The target is a lipid/polyisoprenoid-binding YceI-like domain-containing protein from Halomonadaceae.

Target sequence: MYEMKRMGRRAAGVVALGLAALPWAAQADWQLDPARSHVEATITEITSSGESVAHRHALKRMDGHIAEDGTLRLPVRLNQTDVLEQLGDLPPWMESLSDTELTTVVTQLDPSVLENLPVGESRTETLMLSVKDGDASQQEPLKVRFTRESEGEIRVRNAEAVALDGQVIMQNQTARTVLGLLGYQQIDDEVPVELDAVLVDR

Starting nanobody, numbered sequentially along its chain: QVQLVESGGGLVQAGGSLRLSCAASGIIVDLYLMAWYRQDPGKQRALVARIRLDGKLDYDDSVKGRFTISRDNAKNTVHLQMNSLKPEDTAVYYCNAGDVLRMEEYWGQGTQVTVSS

Backbone model:
């Protein structure tokens, strides 16, 4: 069930003035600091005997640039997770696993939200995340808290408890294979997630 | 038991094309790392093309733009389309299936490709 609302209206009235009177504003170039940007997920394995075993996993070195139009793209690759560390040395024919793309998350953030946040203050926003699964994408809301810690640094945390759907994760063949490498054949429906990231103005 | 059977090799003139096929049994090609390797006499097998776990394709630099790996899940088959063949492409070509979960590889018997100048 989709509703597309399109209201085409053009405001006429372009006045060209001398450019010397209109300074070009320097635009902030916000990007994630990979050294300080990570997600932690708790995956509960359901063993063949029916026991629940919780495992903490990390996605580190999140890297992304907020485009002028507010778009942020976050490709998530296996080598950003702690999965490869747990597996040890891989045979040469498996070397390409490290660059496996698990998903790409795309979101939109109005740049004025970051620019207008005074140092020392916080603002809560709901981001709509587009999460790619093959050719399909799903929209997921994520409530985040931005805290401007300095003129060039904004910390981002989830504003409330958030969990991914473990059954949706297991429908993805790539994710299922990666979890199977860890020995997880079934996982719990809830996968709690904690976001802790830093945006820096370059 | 896993079996990989290559076909489509043969003799072709430089500039020509061949299409190799790998028919798999005992596995489902969609669930494995599928690849083509080739081996010159006296050398180790070298990667030519691979379908990665996420579906993206890897190619050796010497074949990029000329070779295309593909998978036909309905026929449980992997293909290597080889265009603009050069004498340097002369080799035995092997189908390879990687079981990521068990960290095991399976190989076909190989098919000879000979490119005459």
């Amino acid at each position: 069930m989709y509703e597309m609302k399109r209201m085409g209206r053009r405001a006429a009235g372009v006045v060209a003035l001398g450019l010397a009177a209109l300074p070009w504003a320097a635009q902030a170039d916000w990007q994630l600091d990979p050294a300080r940007s990570h997600v932690e997920a708790t995956i509960t394995e359901i063993t063949s005997s029916g026991e629940s075993v919780a495992h903490r996993h990390a996605l580190k070195r999140m890297d992304g640039h907020i485009a002028e139009d507010g778009t942020l793209r976050l490709p998530v690759r296996l080598n950003q997770t702690d999965v490869l560390e747990q597996l040890g040395d891989l045979p040469p024919w498996m070397e390409s696993l490290s660059d496996t793309e698990l998903t790409t998350v795309v979101t939109q953030l109005d740049p004025s939200v970051l620019e207008n946040l005074p140092v020392g203050e916080s603002r809560t926003e709901t981001l709509m995340l587009s999460v790619k699964d093959g050719d399909a994408s799903q929209q997921e809301p994520l409530k985040v808290r931005f805290t401007r810690e300095s003129e060039g640094e904004i910390r981002v945390r989830n504003a409330e408890a958030v969990a991914l759907d473990g059954q949706v994760i297991m429908q993805n063949q790539t994710a299922r294979t990666v979890l199977g490498l860890l020995g997880y054949q079934q996982i719990d429906d809830e996968v709690p997630v904690e976001l802790d990231a830093v945006l820096v103005d370059r | 038991q896993v079996q990989l059977v290559e076909s489509g090799g043969g003799l072709v003139q430089a500039g020509g094309s061949l299409r190799l096929s790998c028919a798999a049994s005992g596995i489902i090609v969609d669930l494995y790392l599928m690849a083509w390797y080739r081996q010159d006499p006296g050398k180790q097998r070298a990667l030519v093309a691979r379908i990665r776990l996420d579906g993206k394709l890897d190619y050796d630099d010497s074949v990029k733009g000329r070779f295309t790996i593909s998978r036909d899940n309905a026929k449980n088959t992997v293909h290597l389309q080889m265009n603009s063949l050069k004498p340097e492409d002369t080799a035995v070509y092997y189908c390879n299936a990687g079981d990521v979960l068990r960290m095991e590889e399976y190989w076909g018997q190989g098919t000879q490709v000979t490119v005459s100048s």

All structures and outcomes here are computed predictions, not laboratory measurements.

## Round 1: D30E/K56D

The binder's D30, in CDR1, makes a backbone hydrogen bond to target Q173. K56, in CDR2, forms a salt bridge with target E101 but lies near the like-charged R77. The D30E/K56D variant should bind about as well as the running best, so the starting design stays. E30 only grazes Q173 and D56 has no lasting contact, suggesting that neither original interaction is essential.

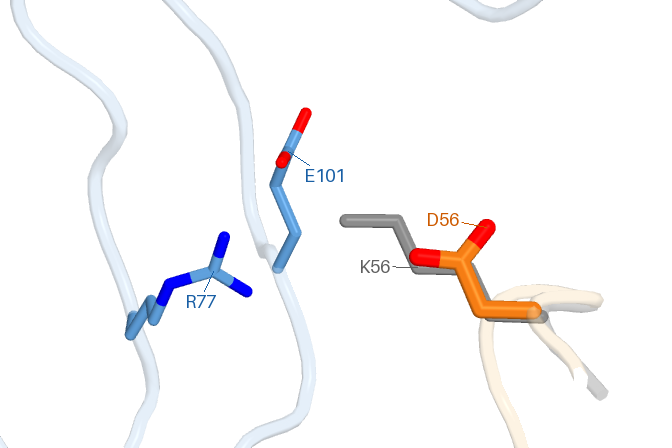
K56D beside target R77 and E101, with the old side chain gray, the new one orange and target residues blue. Throughout, dashed lines are the polar contacts of just the one model drawn; the text goes by what most predictions agree on, which may be fewer bonds.

## Round 2: Y32G/R102K

Neither Y32 in CDR1 nor R102 in CDR3 touches the target consistently. With Y32G/R102K in place, predicted binding is stronger, and this variant becomes the running best. The new residues make no steady contact either, so the contacts do not explain the gain. An indirect effect on loop shape is possible.

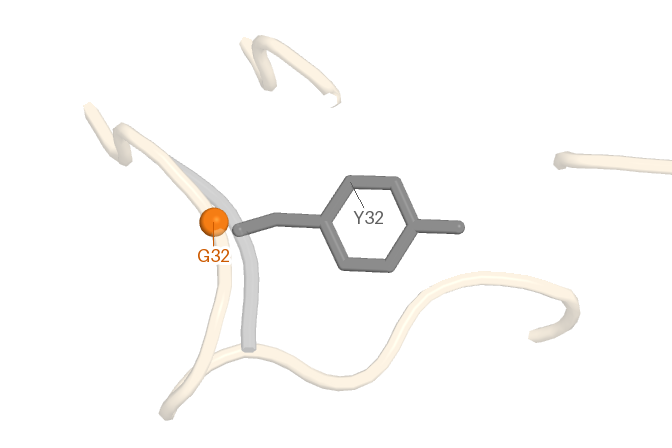
Y32G, with no target residue near enough to be drawn.

## Round 3: D54R/K56F

In CDR2, D54 rests against the target's T100 and E101 loop and hydrogen-bonds to the E101 backbone, while K56 pairs with E101's charge. The D54R/K56F variant is predicted to engage the target far less strongly than the running best and is discarded. It cannot be placed reliably on the target. Since K56's salt bridge seemed dispensable in round 1, suspicion falls on replacing the short aspartate with a long cation, though phenylalanine may also contribute.

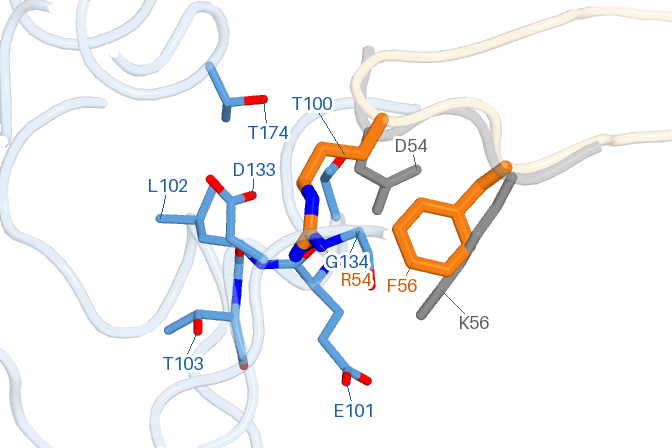
D54R and K56F among target residues including T100, E101 and D133.

## Round 4: L53N/M103I

L53 in CDR2 nestles among target L97, T100, T174 and T177, and M103 in CDR3 lies against target M94. Computed affinity after L53N/M103I stands far below that of the running best, which is kept. No trustworthy complex emerges. Polar asparagine probably replaces leucine's packing poorly, and branched isoleucine may not reach as methionine does.

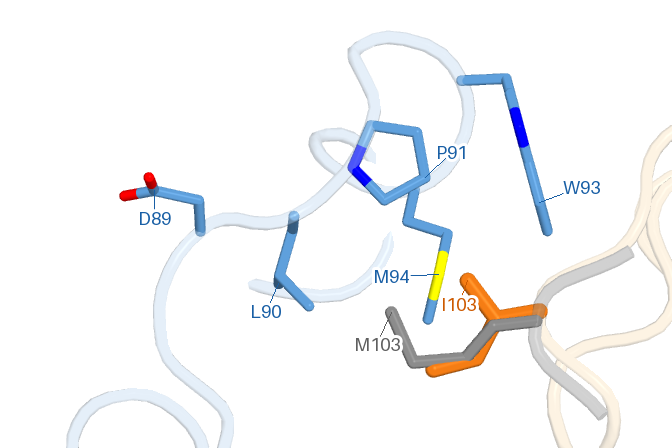
M103I near target P91, W93 and M94.

## Round 5: L53I/E105D

L53 bridges the target's L97 and T174 helices, while E105 in CDR3 leans on target W93. Relative to the running best, L53I/E105D makes a much poorer predicted binder and is dropped. I53 keeps L97 and T100 but loses T174 and T177; D105 still touches W93. Isoleucine branches closer to the backbone than leucine, so shape may matter as much as hydrophobicity here, although the shorter acid could share the blame.

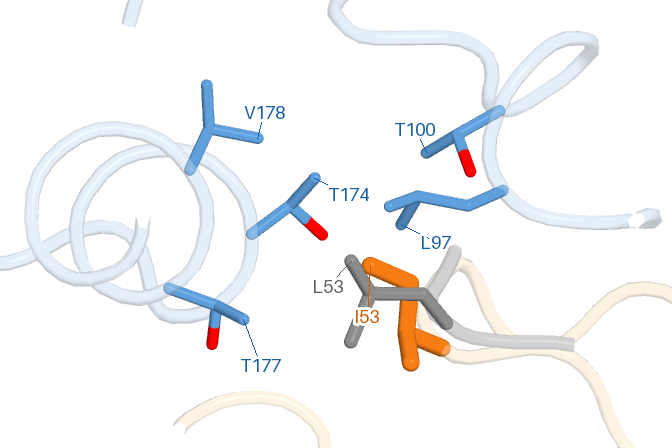
L53I amid target L97, T100, T174, T177 and V178.

## Round 6: G98P/E105D

Both positions are in CDR3, where G98 brushes target W93 and E105 rests against it. The G98P/E105D variant shows sharply reduced binding in the prediction and is set aside. Its position on the target is uncertain. Proline may distort the base of the loop, but E105D has now appeared in both this large loss and the previous one.

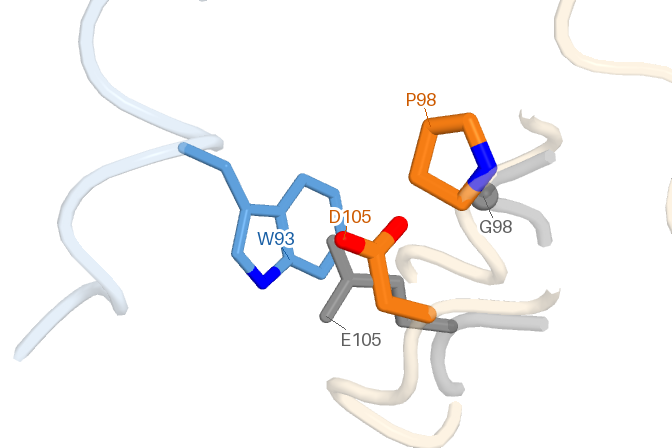
G98P and E105D beside target W93.

## Round 7: D54Y/L101H

D54 holds the target's loop at T100 and E101, and the binder's L101, in CDR3, covers target T177, G180 and L181. The D54Y/L101H variant should bind far less tightly than the running best and is not kept. No dependable binding mode appears. Tyrosine may be too bulky for the loop, and histidine too polar for that largely nonpolar helix face.

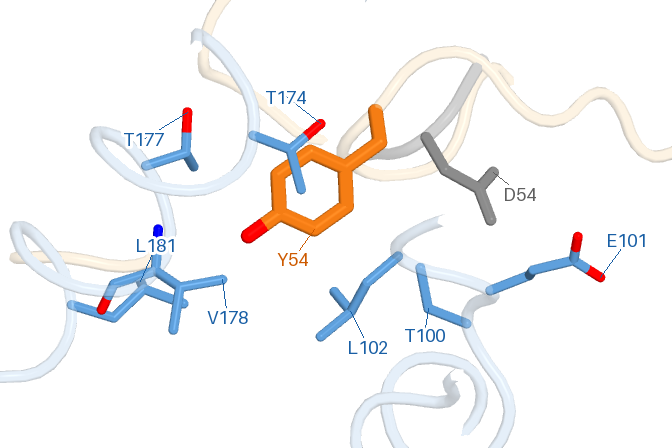
D54Y near target T100, E101, L102 and T174.

## Round 8: L53R/D99E

L53 sits between target L97, T100, T174 and T177, whereas the binder's D99, in CDR3, only skims target W93. With L53R/D99E in place, modelled binding is much weaker, and the running best stands. The model finds no convincing arrangement. Forcing a long, charged arginine into an uncharged site seems a likelier cause than lengthening a peripheral acid.

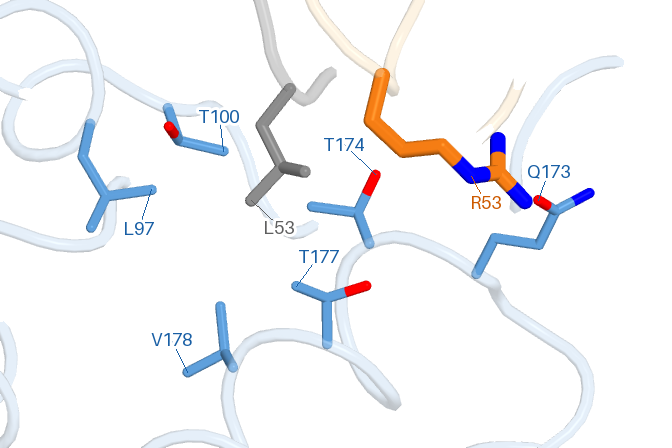
L53R, laid onto the earlier design's pose, among target L97, T100, T174 and T177.

## Round 9: D30N/L53F

In the running best, D30 lightly touches target Q173 and L53 fills its site between the helices. The D30N/L53F variant is predicted to engage the target much less strongly and is rejected.

N30 hydrogen-bonds to Q173. F53 keeps L97, T174 and T177, loses T100 and adds a backbone hydrogen bond to Q173. The binder's R52 gains hydrogen bonds to target T100 and the S96 backbone, while its K56 swaps target E101 for D99. The ring may push CDR2 out of register, and the added hydrogen bonds do not rescue the prediction.

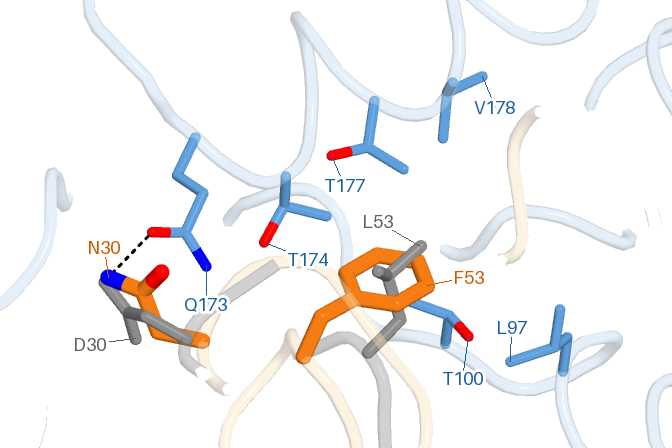
D30N and L53F with target L97, T100, Q173, T174 and T177.

## Round 10: L31W/E105S

L31 in CDR1 lies against target Q173, and E105 against target W93. Expected affinity after L31W/E105S falls far below that of the running best, so neither change is retained. The variant has no well-defined placement. Tryptophan may crowd the Q173 helix, or serine may be too short to cover W93.

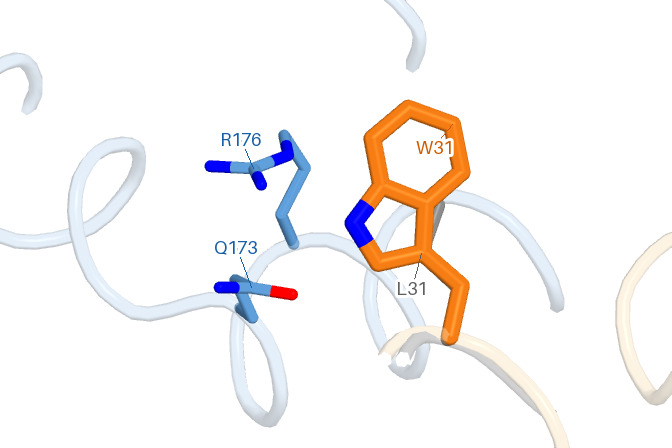
L31W, laid onto the earlier design's pose, beside target Q173 and R176.

## Round 11: R52K/L101M

R52 in CDR2 contacts target S96, and the binder's L101 spans target T177, G180 and L181. Relative to the running best, R52K/L101M gives a roughly equivalent predicted binder and is not adopted. K52 keeps S96 and adds a salt bridge to target D99. M101 keeps T177 and G180 but loses L181, while the binder's V100 picks up target L97. These conservative changes may each be neutral, or may offset one another.

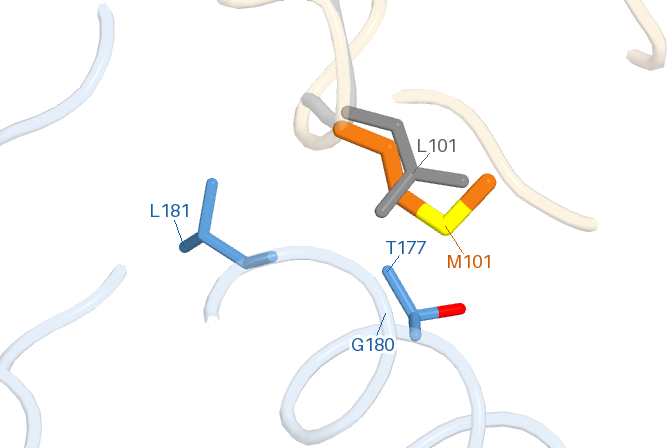
L101M against target T177, G180 and L181.

## Round 12: R52G/L53V

R52 lies on target S96, next to L53 and its partners L97, T100, T174 and T177. The R52G/L53V variant shows reduced predicted binding and is left behind. G52 has no stable contact. V53 retains L97 and T100 but trades its packing on T174 and T177 for a backbone hydrogen bond to T174, and the binder's L101 also loses T177. Smaller side chains probably leave the interface underfilled.

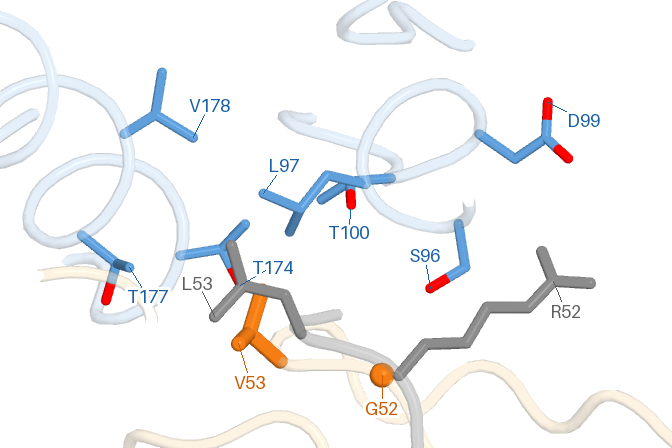
R52G and L53V near target S96, L97, T100, T174 and T177.

## Round 13: L31M/K56H

L31 touches target Q173, and K56 forms its salt bridge with target E101, close to R77. The L31M/K56H variant should bind about as well as the running best, which remains in place. M31 still meets Q173, and H56 touches E101 without the salt bridge. Flexible methionine seems an adequate stand-in for leucine, and again position 56 appears not to need its positive charge.

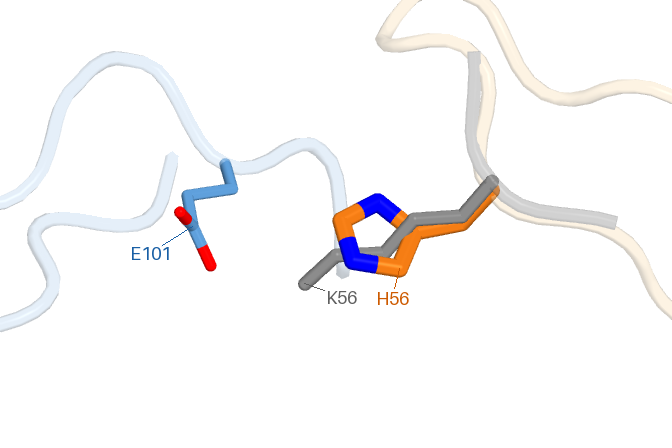
K56H beside target E101.

## Round 14: V100I/L101W

In CDR3, V100 contacts target T177 and L181, and L101 contacts both of these plus G180. With V100I/L101W in place, computed binding is weaker, so the running best is unchanged. I100 keeps only L181 and W101 only G180, with neither reaching T177. Larger hydrophobic residues cover less of the helix here, perhaps because their bulk holds the loop away.

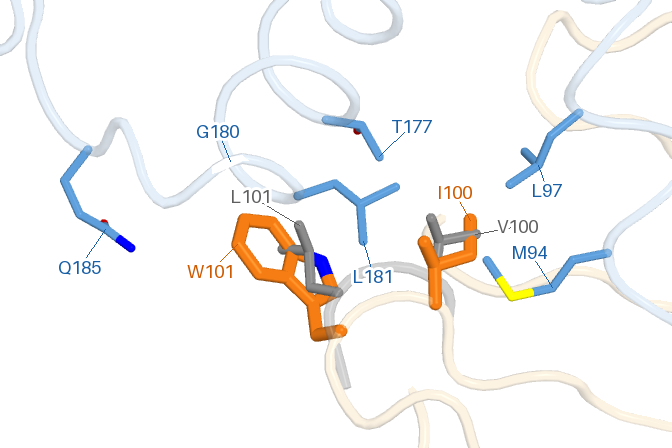
V100I and L101W facing target residues including T177, G180 and L181.

## Round 15: K56T/G98Y

K56 pairs with target E101, and G98 sits at the edge of target W93. The K56T/G98Y variant is predicted to engage the target far less strongly than the running best and is discarded. It settles into no reliable position. Because position 56 has accepted aspartate and histidine, the likelier problem is a tyrosine ring where glycine had no side chain.

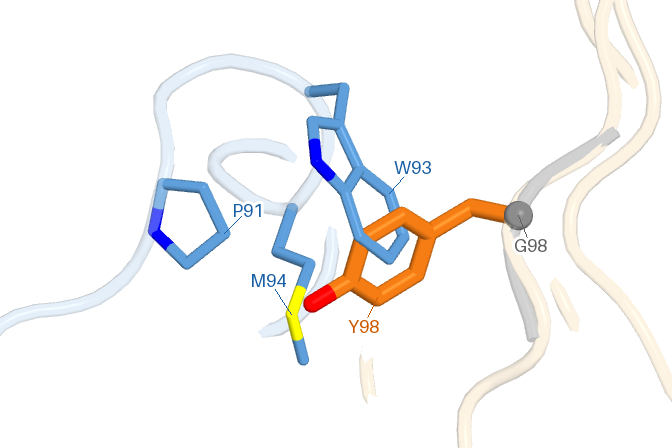
G98Y, laid onto the earlier design's pose, near target P91, W93 and M94.

## Round 16: D30V/E104K

D30 makes only glancing contact with target Q173, as does E104, in CDR3, with target W93. Predicted affinity after D30V/E104K stands far below that of the running best, and the pair is dropped. V30 now lies against Q173, while K104 remains marginal. These contacts do not account for so large a loss; removing both negative charges may affect the loops or the overall electrostatics.

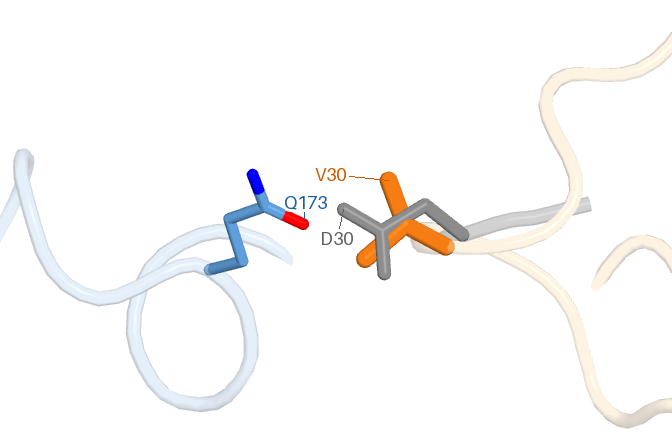
D30V next to target Q173.

## Round 17: L33I/M103R

L33 in CDR1 contacts target W93 and M94, and M103 in CDR3 also touches M94. Relative to the running best, L33I/M103R makes a better predicted binder, and both changes are carried forward.

I33 keeps W93 and exchanges M94 for L97. R103 still lies along M94 and adds a hydrogen bond to the backbone of target L87, while the binder's L53 loses target T100. Arginine's long stem can pack much like methionine while its tip donates a hydrogen bond. That, the repacking by isoleucine, or both may explain the gain.

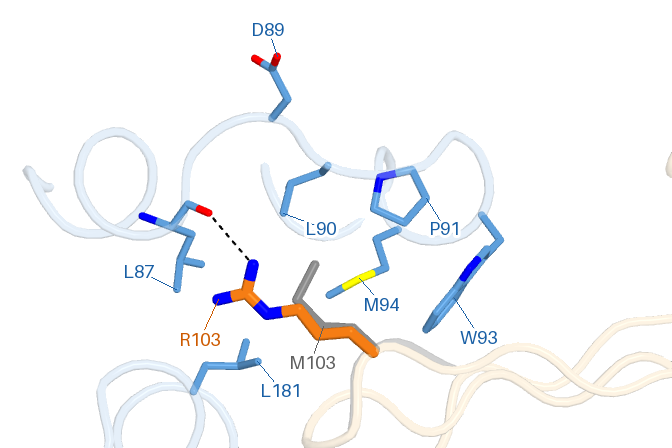
M103R among target residues including L87, W93 and M94.

## Round 18: D54Q/G98W

D54 touches target T100 and hydrogen-bonds to the E101 backbone, and G98 just reaches target W93. The D54Q/G98W variant shows greatly reduced modelled binding and is not kept. No credible complex is predicted. Glutamine may be too long to reproduce the backbone bond, and tryptophan too large for the base of CDR3.

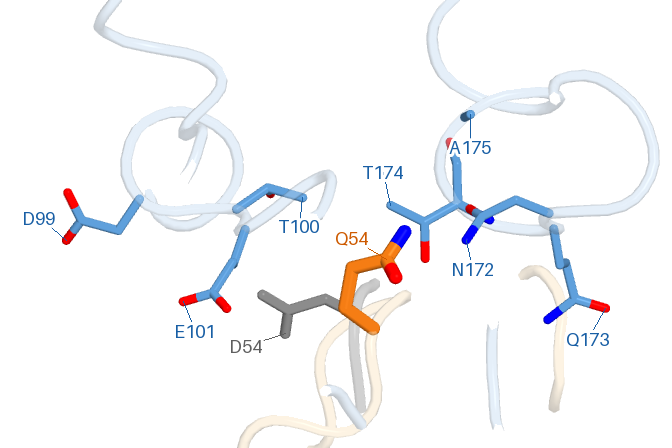
D54Q, laid onto the earlier design's pose, near target D99, T100, E101 and T174.

## What the target wants

The best design overall is the round 17 variant, carrying Y32G/L33I/R102K/M103R. It is predicted to bind far better than the starting design, with a confidently modelled interface.

Final sequence: QVQLVESGGGLVQAGGSLRLSCAASGIIVDLGIMAWYRQDPGKQRALVARIRLDGKLDYDDSVKGRFTISRDNAKNTVHLQMNSLKPEDTAVYYCNAGDVLKREEYWGQGTQVTVSS

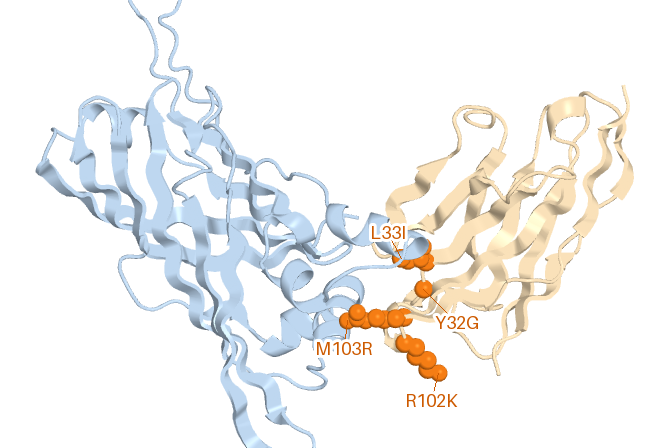
The final complex, with the target pale blue, the binder pale orange and side chains that differ from the start as orange spheres.

Every change came in a pair, so preferences at single positions are inferences. The predictions favor medium-sized aliphatic side chains against the target's helices: L53 among target L97, T174 and T177, I33 on W93 and L97, and the binder's V100 and L101 across T177, G180 and L181. Every variant replacing L53 loses ground. Methionine appears acceptable at binder position 101, and at 31, which faces target Q173.

Around this core, the predictions favor short D54 bonding to the target's E101 backbone, R103 lying along M94 to reach the L87 backbone, and long E105 against W93. They also favor keeping G98, and the G32/K102 pair despite its lack of direct contact. Position 30, which hydrogen-bonds to target Q173, fares best as an acid. Position 52 accepts arginine or lysine, and position 56 can do without its salt bridge.

The changes to avoid are added bulk at binder positions 53, 54 and 98, tryptophan at 31 or 101, and shortening E105. On this target, the predictions favor a close fit over larger side chains or simply more hydrogen bonds.